Biochemist: The target is a bacterial thioesterase. Where is the site?

Structural biologist: Mainly along an exposed strand edge, with neighbouring strands and loops alongside.

Biochemist: The target sequence is: MTYRGVVYPWQCDHMGHMNVMWYVGKFDEATWQFFAMFGLTPSFLREQGRGMAAVQQNITYKRELRAGDVVSIRSGALEIREKAIRFFHEMYNDETGEVAATAEMTGVHLDTVLRKSCPFPGEVFDRARALIVPRKEESCRT

The starting design, an 87-residue minibinder, is: HHHHRRRRGIMTVTALVILPGGGAIVHASRLLVDEETGEIEHNLFVALVDKPDPEISEKFPPGAEVDIEELIRLRVEDDEDILDLLR

How do they fit together?

Structural biologist: The binder's third strand pairs with the target's Gln57, Ile59 and Tyr61, while its second helix lies against target Arg81, Thr106 and Val108. These structures and binding effects may be plausible, but all are computed, not measured.

Biochemist: The first design combines H3R, L44N, D50N and I68E. Binder His3 has no stable contact, Leu44 pairs with and packs against target Gln57, Asp50 salt-bridges Arg115, and Ile68 grazes Gln56. What is the consequence for binding?

Structural biologist: It is predicted to weaken, and no reliable pose emerges. Losing leucine's packing or aspartate's charge could matter, but the four mutations cannot be separated.

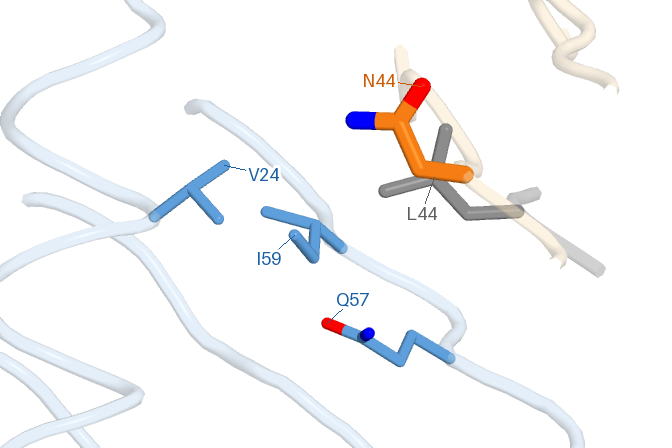
L44N near target Val24, Gln57 and Ile59, overlaid on the earlier pose, with the old side chain gray, the new one orange and target residues blue. Throughout, dashed lines are the polar contacts of just the one model drawn; the text goes by what most predictions agree on, which may be fewer bonds.

Biochemist: Binder Arg75, in the first helix, brushes target Ala53 and Val55. Does R75K weaken the interaction?

Structural biologist: Yes, in the prediction, and the placement becomes uncertain. Lysine keeps the charge, and such faint contacts don't explain the loss.

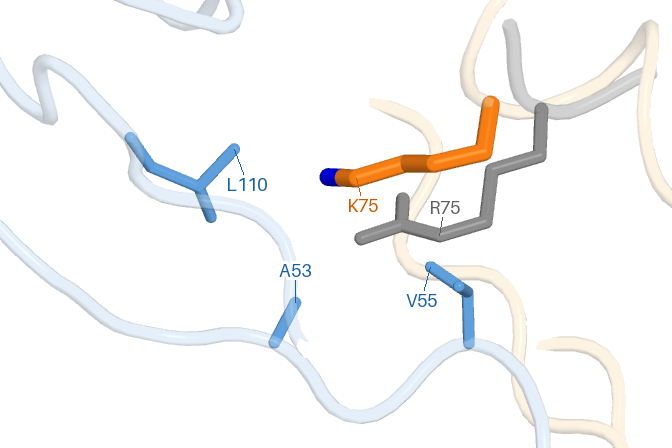
R75K with target Ala53, Val55 and Leu110.

Biochemist: Binder His42 pairs its backbone with target Ile59. Which binds more tightly, H42Q or the current lead?

Structural biologist: H42Q is predicted to, so it becomes the lead. Glutamine keeps the pairing and adds a hydrogen bond to target Tyr61, which probably outweighs the loss of binder Asp50's salt bridge to Arg115.

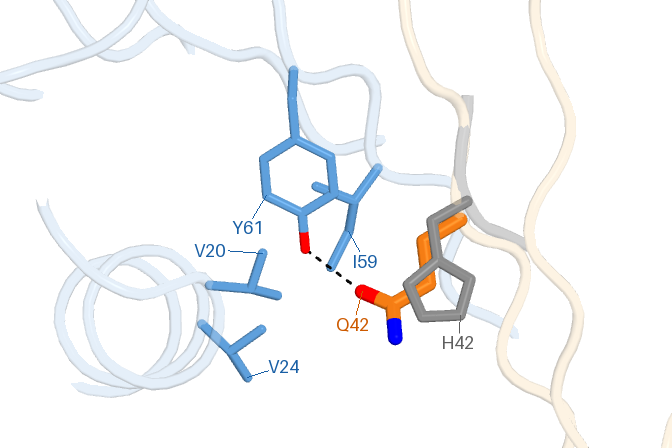
H42Q with target Val20, Val24, Ile59 and Tyr61.

Biochemist: Take E41M, L44V, D79E and I82V together. Binder Glu41 skims target Asn58, Ile59 and Thr60, Leu44 packs against Gln57, Asp79 salt-bridges Lys83, and Ile82 rests on Val108. Is binding strength sacrificed?

Structural biologist: Yes, as modelled, so the lead stays. Met41 packs against target Thr60 and Val82 still meets Val108, but Val44 keeps only its backbone pairing and Glu79 loses the salt bridge. The pose shifts, and binder Phe45 leaves Gln56. Any of these losses could contribute.

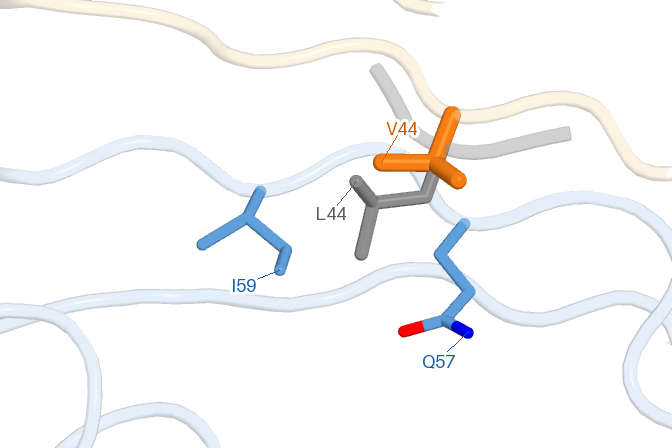
L44V with target Gln57 and Ile59.

Biochemist: Binder Pro20 sits in a loop, with no lasting target contact. Does P20L bind more tightly than the current lead?

Structural biologist: No, it is predicted to bind far less tightly, with no dependable pose. The contacts offer no explanation.

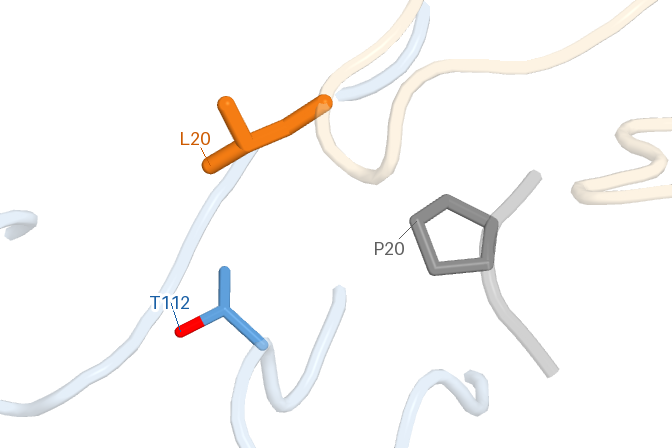
P20L overlaid on the earlier pose, with target Thr112.

Biochemist: Binder Phe45 packs against target Gln56, and Glu77 touches and hydrogen-bonds to Ser117. What do F45M and E77S together do to binding?

Structural biologist: Predicted binding is about unchanged, and neither is kept. Met45 only grazes target Val55 and Gln56, and Ser77 has no steady partner, so the original contacts seem dispensable here.

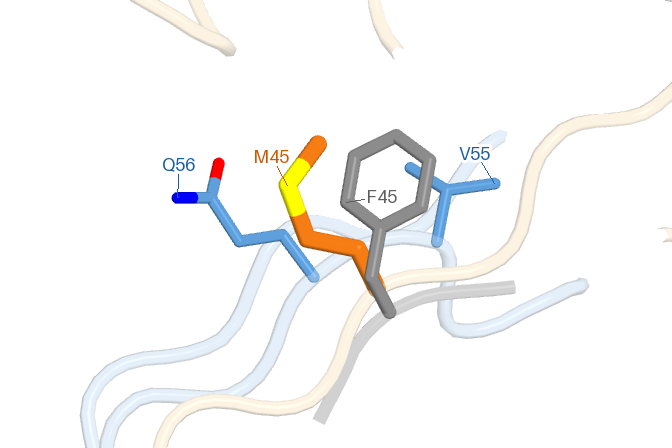
F45M with target Val55 and Gln56.

Biochemist: Binder Gln42 pairs with target Ile59 and hydrogen-bonds to Tyr61. Does Q42Y weaken the interaction?

Structural biologist: Yes, the model has it weakening, so glutamine stays. The pairing survives, but the Tyr61 bond goes, and binder Asp79 comes near the like-charged target Glu82. A ring probably cannot reproduce the flexible amide's hydrogen bond.

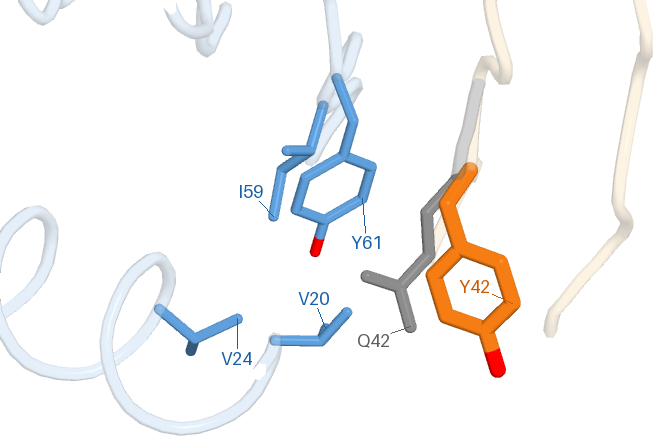
Q42Y with target Val20, Val24, Ile59 and Tyr61.

Biochemist: Binder Leu44 pairs with and packs against target Gln57, while Leu83 has no regular contact. With L44F and L83A, which binds more tightly, the variant or the current lead?

Structural biologist: The variant, by prediction, and both mutations carry forward. Phe44 keeps Gln57 and also reaches target Ile59, while Ala83 makes no steady contact. Broader hydrophobic packing is a likely reason, though neither mutation is isolated.

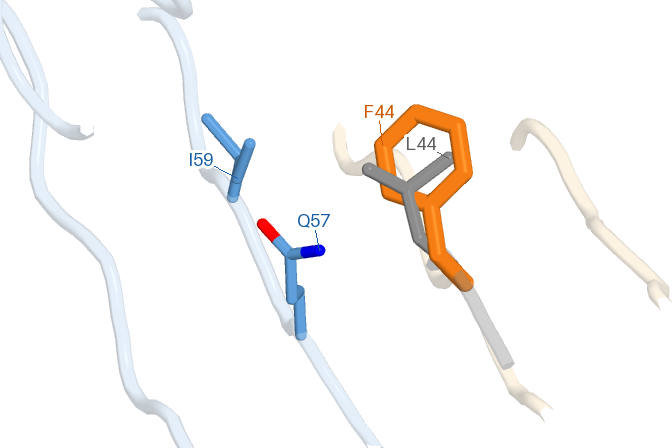
L44F with target Gln57 and Ile59.

Biochemist: Binder Asn43 hydrogen-bonds to target Asn58. Does N43A sacrifice strength?

Structural biologist: Yes, predicted strength falls, so asparagine stays. Alanine merely brushes target Gln57 and Asn58, and its methyl group cannot supply the hydrogen bond, which likely accounts for the drop.

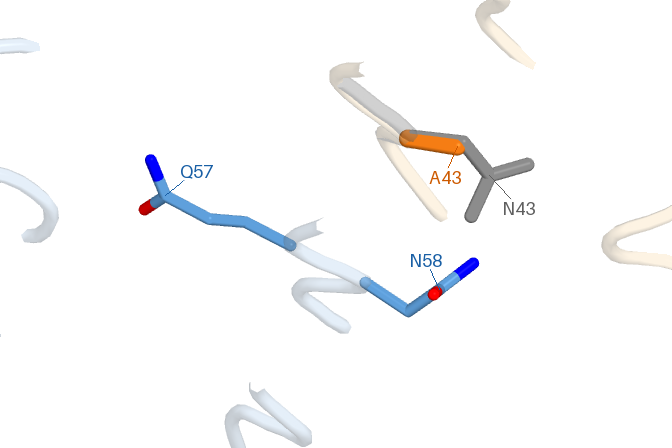
N43A with target Gln57 and Asn58.

Biochemist: Binder Ile68, in the first helix, grazes target Gln56. Does I68L bind more tightly than the current lead?

Structural biologist: No, about as tightly in the model, and it is not adopted. Leucine is similar in size and makes the same glancing contact. Binder Phe45 gains packing on target Val55, and Leu86 a backbone hydrogen bond to Gln56, without evident benefit.

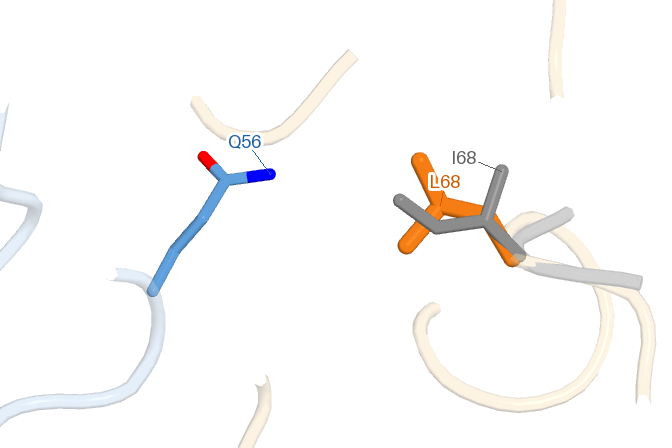
I68L with target Gln56.

Biochemist: In the current lead, binder Gln42 pairs with target Ile59 and both packs against and hydrogen-bonds to Tyr61. What follows from Q42F?

Structural biologist: Predicted binding becomes far weaker. Only the backbone pairing remains there. Binder Glu41 replaces Asn43 as partner to target Asn58, and binder Ile82 leaves Lys83. With both aromatics faring badly, this position seems to favor a slender polar side chain.

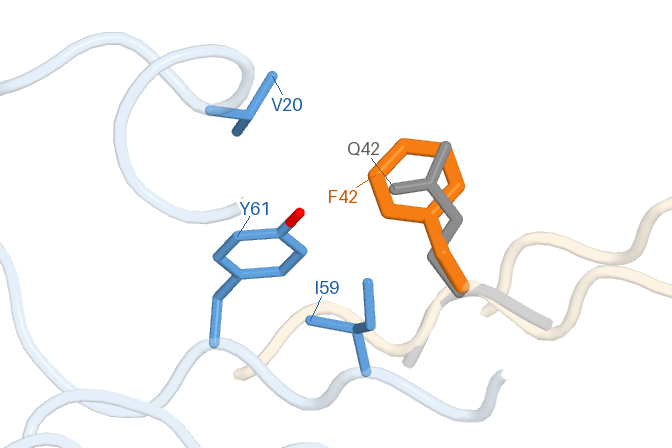
Q42F with target Val20, Ile59 and Tyr61.

Biochemist: Back to binder Pro20, which has no stable partner. Does P20E weaken the interaction?

Structural biologist: No, the computed interaction is essentially unaffected, and the lead stands. Glutamate finds no partner either, though binder Leu85 gains packing on target Arg86. Proline thus seems inessential, and this loop may tolerate a polar replacement better than a greasy one.

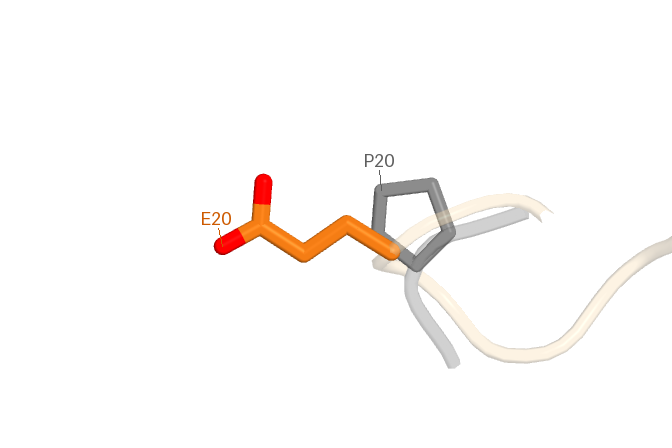
P20E, with no target residue close enough to draw.

Biochemist: Binder Asp79, in a loop, packs against and salt-bridges target Lys83. Is D79T or the current lead tighter?

Structural biologist: The current lead, as predicted structures go. Threonine makes no lasting contact. Binder Asp81 also loses target Arg81, and Ile82 leaves Lys83, although Leu85 gains Arg86. The aspartate probably anchors the start of the second helix.

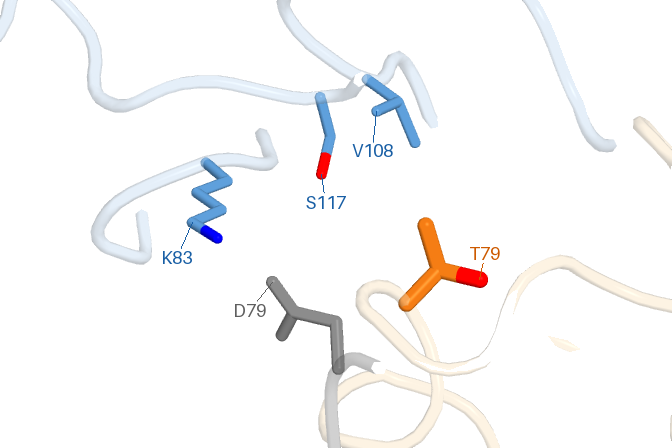
D79T with target Lys83, Val108 and Ser117.

Biochemist: Consider A15S, P20E, E39D and R75Q. Binder Ala15 and Pro20 lack steady contacts, Glu39 packs against and salt-bridges target Lys62, and Arg75 now rests on Val55. Is strength sacrificed?

Structural biologist: No, predicted strength improves, and all four enter the lead. Asp39 keeps Lys62 and adds packing on target Thr60, Gln75 keeps Val55, and Ser15 and Glu20 remain uninvolved. Binder Leu85 gains target Ile85, and Leu86 a backbone hydrogen bond to Gln56. The shorter acid may fit more snugly, but no single mutation can take the credit.

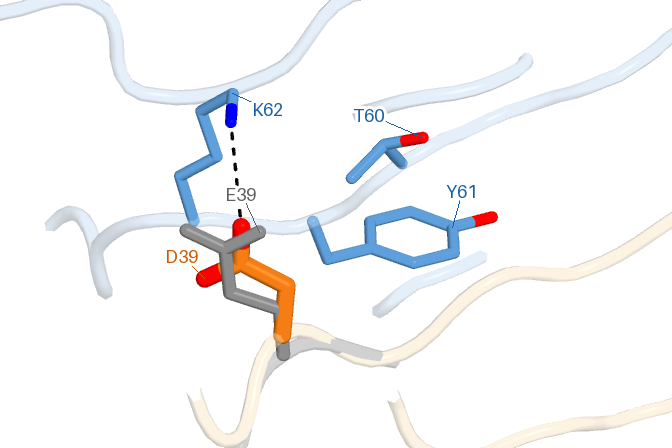
E39D with target Thr60, Tyr61 and Lys62.

Biochemist: Binder Phe44 covers target Gln57 and Ile59, and binder Leu85 nestles among target Glu79, Arg81, Ala84, Ile85 and Thr106. Do F44S and L85Q together bind more tightly than the current lead?

Structural biologist: No, far less tightly in the prediction. Ser44 retains only backbone pairing. Gln85 still packs against target Arg81 and Ala84 and makes a backbone hydrogen bond to Arg86, but loses the rest. Making both hydrophobic anchors polar probably costs too much packing.

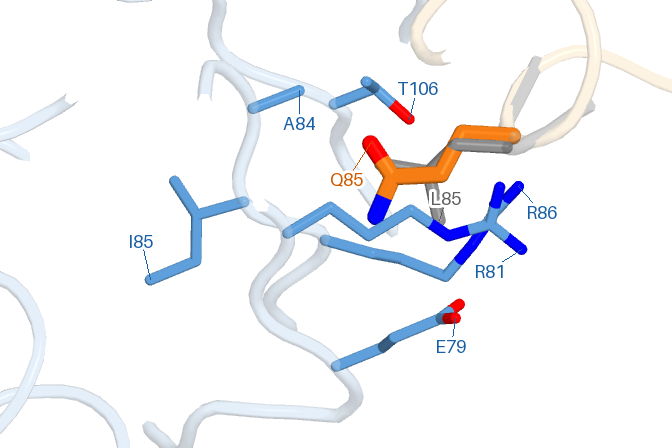
L85Q with target Glu79, Arg81, Ala84, Ile85, Arg86 and Thr106.

Biochemist: Binder Phe44 has those same contacts, and Asp50 hardly reaches target Arg115. How do F44A and D50S affect binding?

Structural biologist: It is expected to weaken, so both are dropped. Ala44 keeps the pairing without the packing, Ser50 has no stable contact, and binder Leu86 loses its bond to target Gln56. Since Asp50 was marginal, I suspect the missing ring, though the pair is not separated.

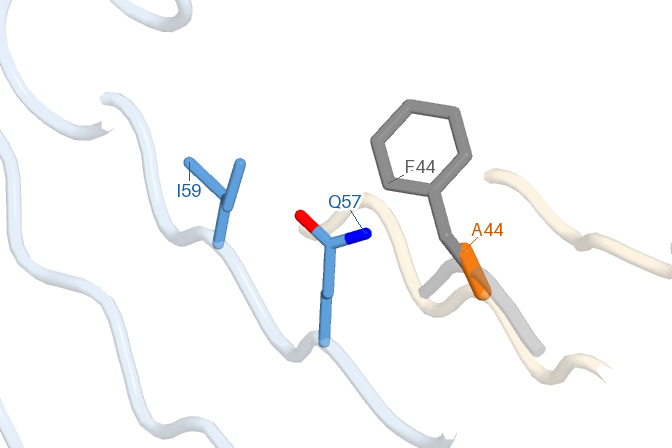
F44A with target Gln57 and Ile59.

Biochemist: Binder Val76, in the first helix, has no steady target contact. Does V76A weaken the interaction?

Structural biologist: No, the predicted interaction tightens, and the mutation is kept. Alanine has no steady contact either, so the interface doesn't explain the gain. Its greater helix propensity might help.

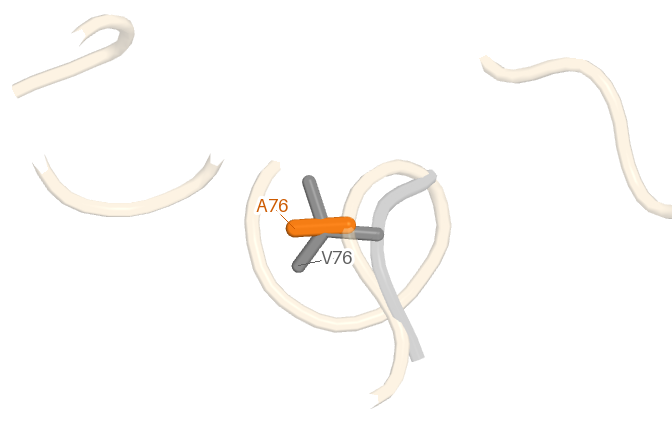
V76A, with no target residue close enough to draw.

Biochemist: Which design is best overall?

Structural biologist: That one, carrying A15S, P20E, E39D, H42Q, L44F, R75Q, V76A and L83A. It is predicted to bind far better than the start, with a confidently modelled interface.

Its sequence is: HHHHRRRRGIMTVTSLVILEGGGAIVHASRLLVDEETGDIEQNFFVALVDKPDPEISEKFPPGAEVDIEELIRLQAEDDEDIADLLR

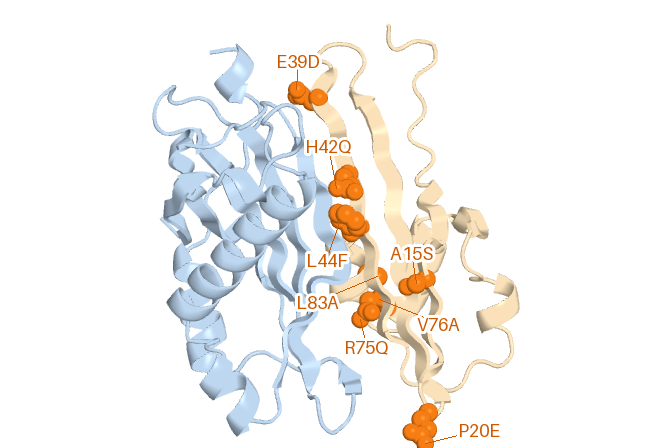
The final complex, with the target pale blue, the binder pale orange and side chains that differ from the start as orange spheres.

Biochemist: So what does this target want from a binder?

Structural biologist: The predictions favor a paired strand, with binder Ile40, Gln42, Phe44 and Val46 bonding to the backbone of target Tyr61, Ile59, Gln57 and Val55. Along it, they favor an acid at 39 for target Lys62, glutamine at 42 for Tyr61, asparagine at 43 for Asn58, and a large hydrophobic side chain at 44 over Gln57 and Ile59.

Beside the strand, the binder's hydrophobic Ile82, Leu85 and Leu86 cover the patch around target Val108, Thr106 and Val55. Binder Asp79 meets target Lys83, while Asp81 and Asp84 meet Arg81.

The predictions argue against aromatics at binder position 42, alanine at 43, threonine at 79, lysine at 75 and leucine at 20. Small or polar residues at 44 and glutamine at 85 also look unfavorable, though they appear only alongside other mutations.